# Minibinder mutations against a Pseudonocardia helix-turn-helix protein

The target was a helix-turn-helix protein from Pseudonocardia.

Target sequence: MIPQARPRRRELGEVPAAERSALRAGFGSVLAAERAALGWTGADLAHRVDAHPSTVRRLESGHRRPTTSMVWRLARALRPRGTIRDRVAVDQRLRAAAGGLLVVSETRPNRRRERVRAELEAAARAAGGPVVGDQSERLGPLVVAELAREFGTWA

Starting binder: MKLKKFAKAMHKVLKELGVDVEFDDIKGLFEELKNSEDPKDLEKLLDAIFDIGREQQPNEKIRKLFKIVKKAFKKVLKKILKKKKKGGFLEF

Modelled complex:
Amino acid sequence: MIPQARPRRRELGEVPAAERSALRAGFGSVLAAERAALGWTGADLAHRVDAHPSTVRRLESGHRRPTTSMVWRLARALRPRGTIRDRVAVDQRLRAAAGGLLVVSETRPNRRRERVRAELEAAARAAGGPVVGDQSERLGPLVVAELAREFGTWA
Amino acid sequence: MKLKKFAKAMHKVLKELGVDVEFDDIKGLFEELKNSEDPKDLEKLLDAIFDIGREQQPNEKIRKLFKIVKKAFKKVLKKILKKKKKGGFLEF
């Protein structure tokens, strides 16, 4: 596992005063600087991530904890013409600025994702097994089969 | 043919696993592969991409799946880089 701070579970309720101060000084400061460098107001940034303007204001003031999903959306918006490398760099900078105050965006249960997971594990285990021919462009199950077929072994 | 098909498969797998990346991001990764002199830099970028998605998946089984898929993609990238160093042609 790559050593880095693990996000914590989402917490309900108001952000405690000490955490608000830390978020404002760290994550909020970096976020505000990044958007200001683009000439964007908080409302401009909120629009680009399809969020209410109060969301960005609360993130910058420390009244709302950043989530892993929101940080990635912000990173993509802050580098609209950037490469994947540019966006990942911003994401990592924002994560570092949030530190242990970063919260997990839990993905709701999704039967399709669980099905894809199961099929990827089966394909990895059976590497070199049956080939799923011309059905490779279909939904999740065929993506799993296509990956196994194209690259054969996981070892 | 080979890079484009691999990029499409990678994008599909990442999207199905809940990683919110665009195909242009994946294409950009392969463009950097064509120009990169440091394979470790590309591995770090791939690690970061998968870690973004993995950290959004608190279910341990799904997190382990990300590790397995990441390892597979790294092996393919290493094979592509090995072909490039031996004068192989990379085409997207």

All structures and binding changes here were computed by a model assessing predicted interfaces, and none was measured.

## Binder helices 4 and 1

The first step was F73→W in binder helix 4, which according to the structural model left binding unaffected. The starting design, the initial incumbent, had no reliable placement on the target, and the larger aromatic ring did not give it one.

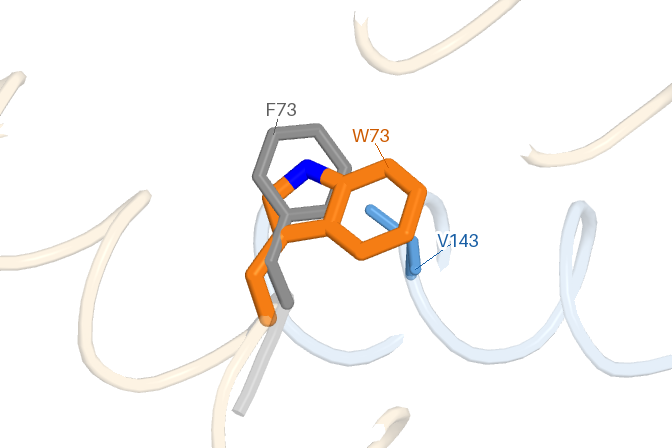
F73→W near target V143, with the old binder overlaid on the new pose, the old side chain gray, the new one orange and target residues blue. Here and below, any dashes link polar atoms that lie close in one sampled model; a bond that most other predictions lack is treated as absent in the text.

K75→L, also in helix 4, gave a binder predicted to be on par with the incumbent. Trading a positive charge for a hydrophobic side chain left the docking just as uncertain.

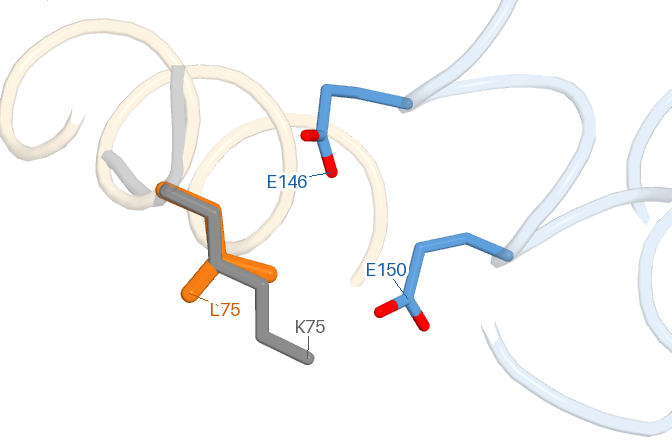
K75→L near target E146 and E150, with the old binder overlaid on the new pose.

The I62→M + K75→L variant was expected to associate as readily as the incumbent. Adding a flexible methionine to the same helix still produced no dependable pose.

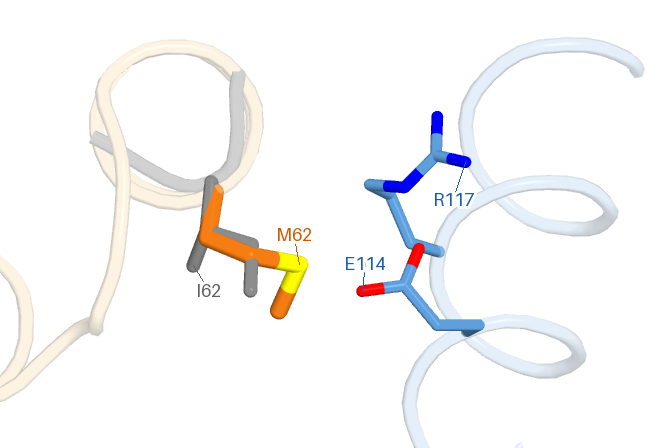
I62→M near target E114 and R117.

In the model, E16→F in helix 1 made no real difference to binding. With the complex still unsettled, there were no trustworthy contacts to interpret, and the starting sequence remained the incumbent.

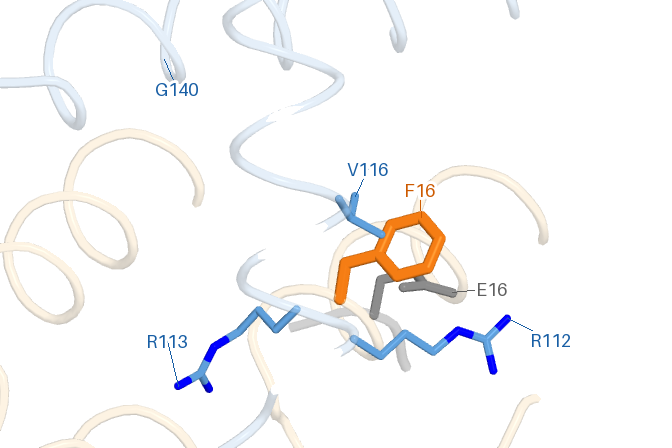
E16→F near target R112, R113, V116 and G140.

## The binder's loops and helix 3

E22→D, in the loop after helix 1, gave a predicted improvement in binding and became the incumbent. The binder now had a defined pose, with D22 forming a salt bridge to target R76. Aspartate carries the same charge as glutamate on a side chain one carbon shorter, so the benefit presumably came from geometry or from the loop's preferred shape.

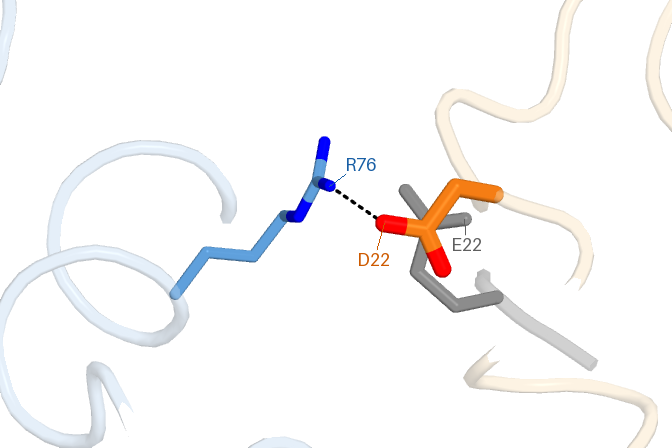
E22→D beside target R76.

The D20→Y variant was expected to associate less readily than the incumbent and was dropped. In that same loop, D20 had packed against target W72, made a backbone hydrogen bond with it and formed a salt bridge to R76. With tyrosine there, the pose became unreliable again. A bulky neutral ring probably could not replace a small acid next to the arginine.

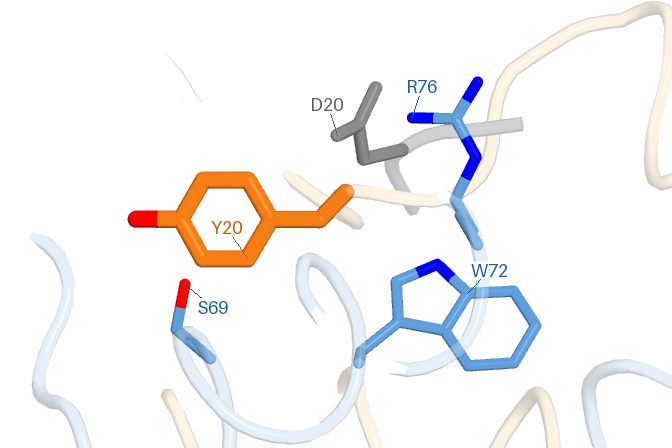
D20→Y near target S69, W72 and R76.

According to the model, P58→K increased binding by a large margin, and it was carried forward. In the loop between binder helices 3 and 4, proline had rested on target V104, whereas lysine lay against both V104 and E106. Its long chain and positive tip plausibly suited that hydrophobic and acidic pair, and removing proline may also have freed the backbone.

The pose shifted too, separating binder E55 from its salt-bridge partner, target R95, and bringing binder K61 near the like-charged target R117. Both looked unfavorable, so the local contacts may tell only part of the story.

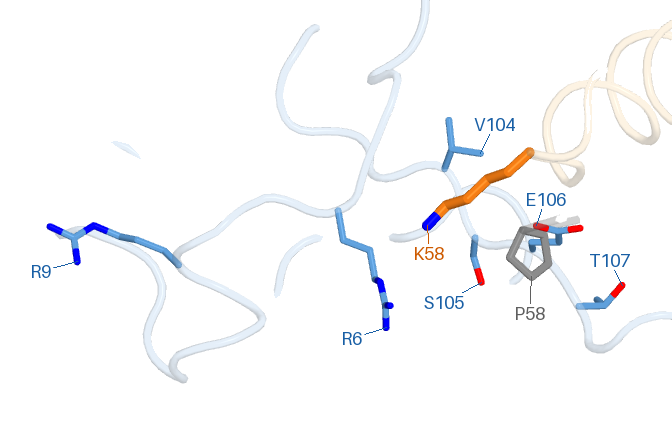
P58→K with target V104, S105, E106, T107, R6 and R9.

D20→H was likely a poorer binder than the incumbent and was not kept. Histidine retained the backbone hydrogen bond with target W72 but lost every contact with R76, including the salt bridge. Binder E16 gained a salt bridge to target R115, apparently without making up the difference. Both replacements at position 20 thus pointed to a need for the acid.

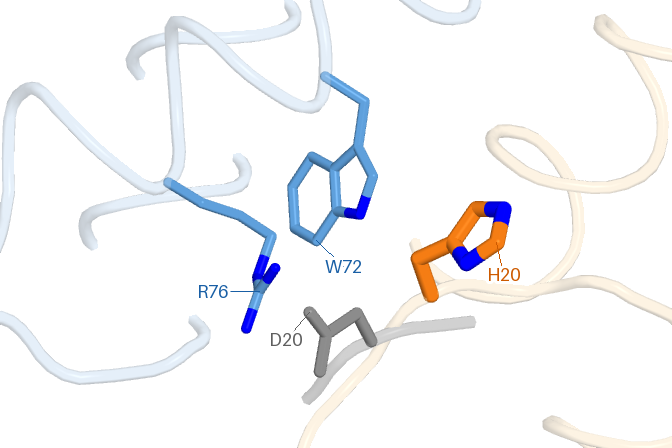
D20→H beside target W72 and R76.

The I52→G variant, mutated in helix 3, was predicted to associate far less readily and was discarded. Isoleucine had packed against target W72, V88 and D91, while glycine only grazed T68, S69 and W72. The binder moved, and its E55 and Q56 lost contacts around target T68 and S69, although its N-terminal residues picked up target F151 and W154. The likely cause was the loss of a hydrophobic anchor, perhaps compounded by glycine's tendency to weaken helices.

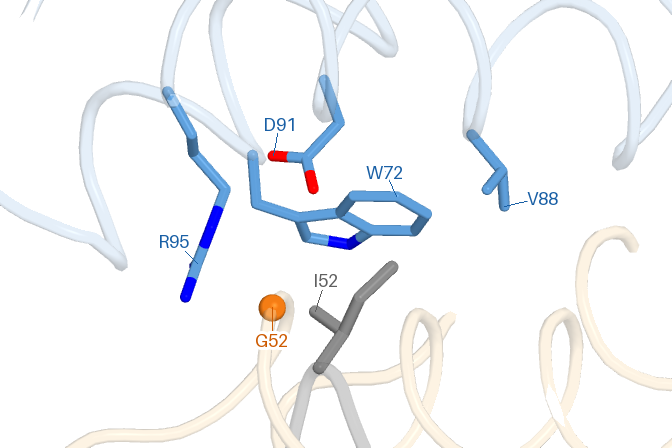
I52→G with target W72, V88, D91 and R95.

In the model, G18→A in the loop after helix 1 decreased binding, so glycine stayed. Either residue only brushed target R113, though the pose shifted and binder F73 gained packing on target L147. These contacts did not explain the loss. One possibility is that the loop needed a backbone conformation that glycine adopts more easily.

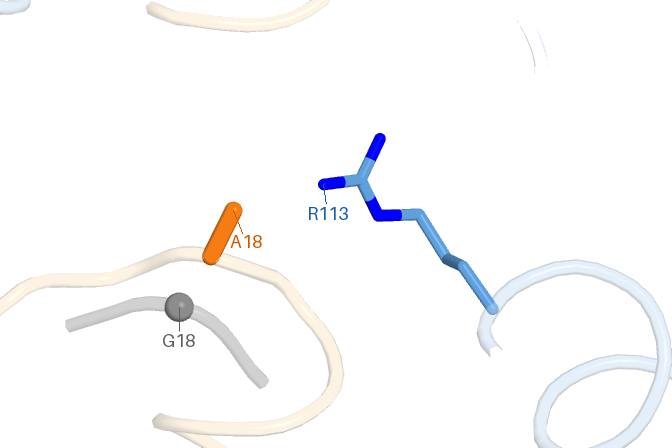
G18→A near target R113.

## Sites across the binder's helices and loops

D22→E + V69→P + K79→S gave a binder predicted to be much poorer than the incumbent, and the set was dropped. D22 had formed salt bridges with target R76 and R87, while V69 and K79 in helix 4 had only marginal contact with target L120 and W154, respectively. The variant could no longer be placed with confidence. A proline inside a helix is an obvious suspect, but this step could not separate it from the other mutations.

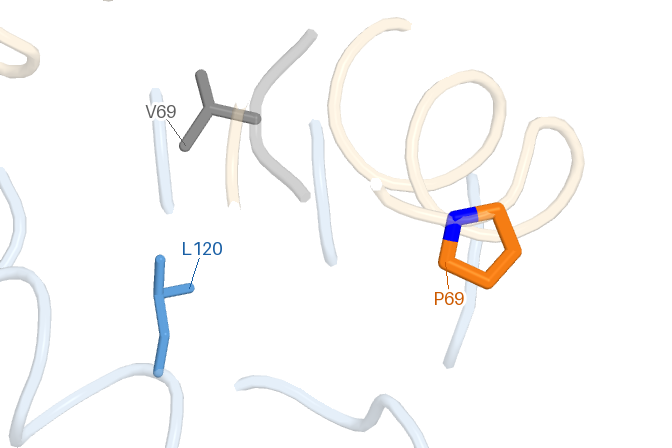
V69→P near target L120, with the variant overlaid on the earlier design's pose.

The A48→S + E55→D variant was expected to associate more readily and became the incumbent. Both mutations lay in helix 3. A48 had made only glancing contact with target V88 and Q92, whereas the serine hydroxyl could hydrogen-bond to Q92. D55 kept the glutamate's backbone hydrogen bond with target T68 and its packing on R95, and restored a salt bridge to that arginine. Either new polar contact, or both, may have helped.

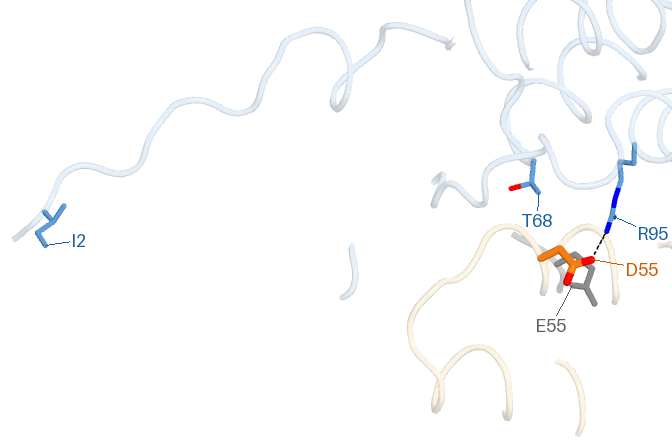
E55→D with target I2, T68 and R95.

According to the model, F6→P + H11→Y + K12→R + D41→S increased binding, and all four were kept. In helix 1, F6 gave up a faint contact with target L147, and none of the three new residues touched the target consistently. In helix 3, S41 replaced the aspartate's salt bridge to target R85 with a hydrogen bond, and binder D20 also lost its packing on target R76. The contacts offered no clear reason for the gain.

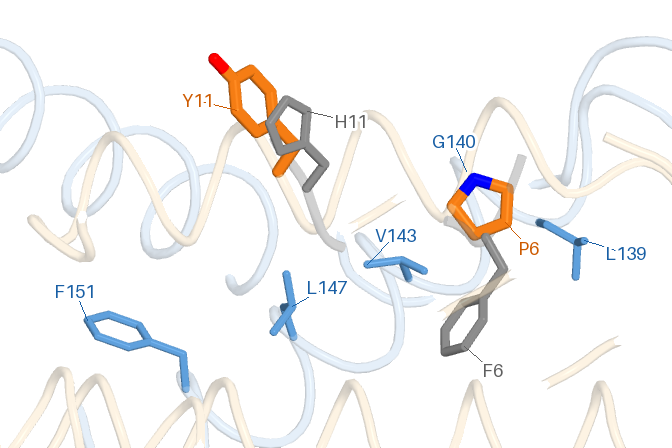
F6→P and H11→Y with target L139, G140, V143, L147 and F151.

D22→E + I68→L was likely a poorer binder than the incumbent and was set aside. E22 still formed the salt bridge to target R76, and L68 in helix 4 gained packing on target S136 and L139 where isoleucine had no lasting contact. Those contacts did not account for the decline. It fitted the earlier preference for aspartate at 22, although the leucine might have contributed.

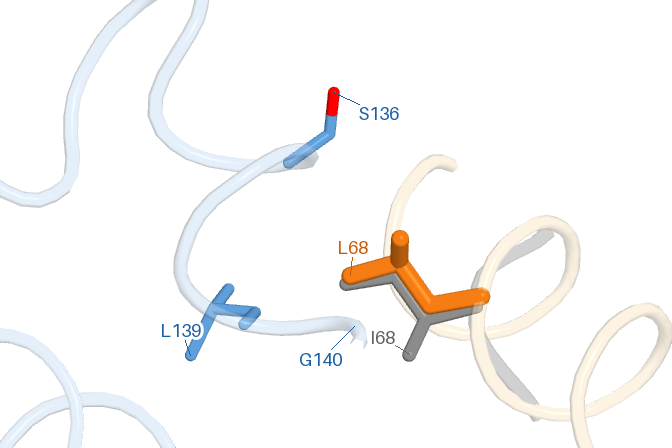
I68→L near target S136, L139 and G140, with the old binder overlaid on the new pose.

The P6→Q + D55→S + Q57→S variant was predicted to associate about as readily as the incumbent, which stayed in place. Q6 gained packing on target G140. S55 kept the backbone hydrogen bond with target T68 and exchanged the packing and salt bridge at R95 for a hydrogen bond. Loop position 57 remained in light contact around target V104. A neutral polar partner may therefore have been enough for R95, unless the other mutations masked a cost.

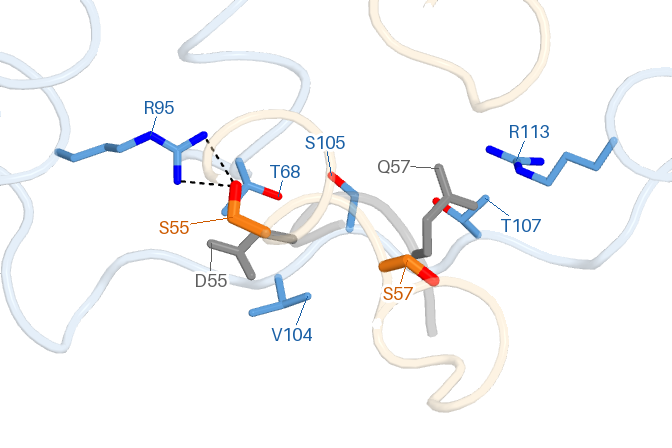
D55→S and Q57→S with target T68, R95, V104, S105, T107 and R113.

## Binder helix 1 and the loop after helix 3

In the model, K15→V + E16→L + E43→L increased binding, making this variant the incumbent. K15 had no consistent target contact, whereas V15 packed against target R112, R113 and V116. E16 had rested on target V116 and formed a salt bridge with R115, while L16 packed on R117 and L139 and made a backbone hydrogen bond with R113. Position 43 in helix 3 had no lasting contact either way.

The pose shifted, bringing binder V13 onto target E146 and giving binder D20 a salt bridge and V21 a backbone hydrogen bond with target R112. Arginine has a greasy stem beneath its charged tip, which could explain why aliphatic residues suited this patch. No mutation was tested alone, however, and phenylalanine at 16 had not helped the undocked starting design.

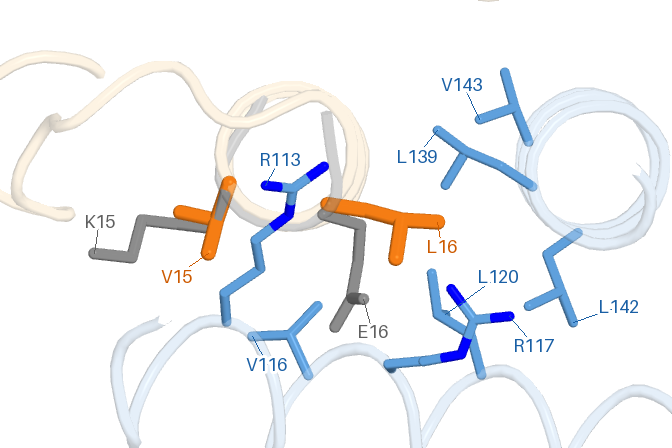
K15→V and E16→L with target R113, V116, R117, L120, L139, L142 and V143, with the old binder overlaid on the new pose.

V13→I in helix 1 was likely on par with the incumbent and was not adopted. Valine had packed on target V143 and E146, while isoleucine packed on E146 and L147, and binder M10 gained contact with target F151. The extra carbon seemed to redistribute the packing without improving it.

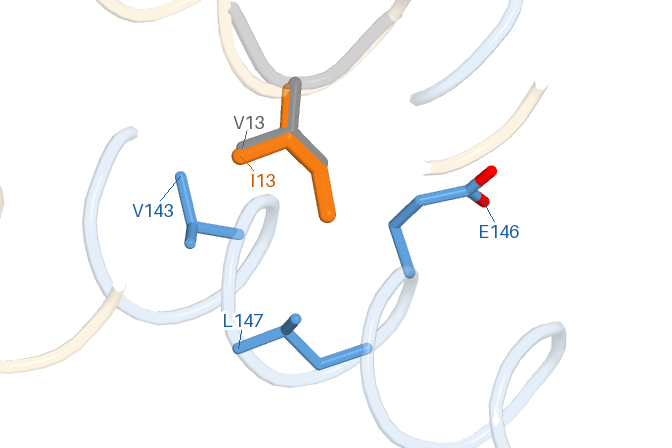
V13→I with target V143, E146 and L147.

The Q57→D variant was expected to associate far less readily and was dropped. Q57 had only skimmed target V104 and E106, and aspartate made no consistent contact. Elsewhere, binder I52 lost its packing on target V88 and D91, and binder D20 lost its backbone hydrogen bond with target R76, despite new packing by binder R12, D20 and L65. Since the variant containing serine at 57 had been tolerated, the trouble may have been a negative charge near target E106, or a change in loop shape.

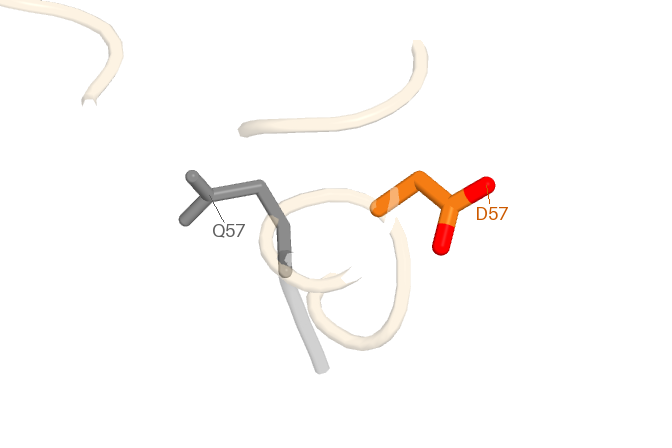
Q57→D, with the old binder overlaid on the new pose and no target residue close enough to be drawn.

## What the target wanted from a binder

The best design carried F6→P + H11→Y + K12→R + K15→V + E16→L + E22→D + D41→S + E43→L + A48→S + E55→D + P58→K. It had a confidently modelled interface and was predicted to bind far better than the start.

Best design: MKLKKPAKAMYRVLVLLGVDVDFDDIKGLFEELKNSEDPKSLLKLLDSIFDIGRDQQKNEKIRKLFKIVKKAFKKVLKKILKKKKKGGFLEF

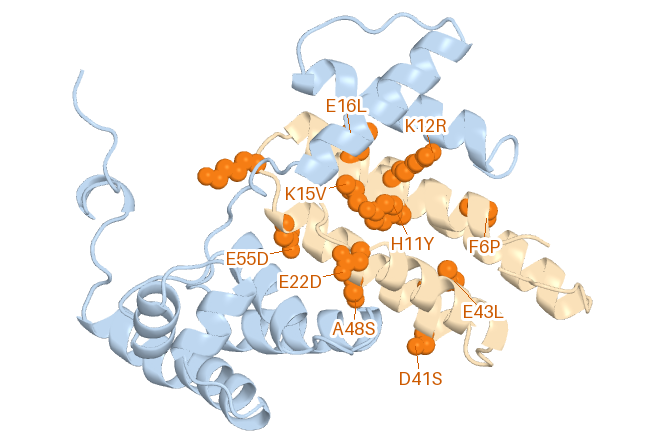
The whole final complex, with the target pale blue, the binder pale orange and side chains that differ from the start as orange spheres.

The predictions favored short acids at binder positions 20 and 22, which ended up paired with target R76 and R112. They also favored a substantial hydrophobic side chain at 52 against target W72, V88 and D91, and lysine over proline at 58 beside target V104 and E106.

With less certainty, because these mutations came in groups, they favored aliphatic residues at 15 and 16 against the target's R112 to R117 stretch, and small polar residues at 41, 48 and 55 facing target R85, Q92 and R95. The modelled interface also relied on hydrophobic packing by binder helix 4, with I62 and L65 on target L139, and A72, F73, V76 and I80 along target L147, F151 and W154.

The changes to avoid, by these predictions, were neutral rings at 20, glycine at 52, alanine at 18 and aspartate at 57, and probably also glutamate at 22 and proline at 69.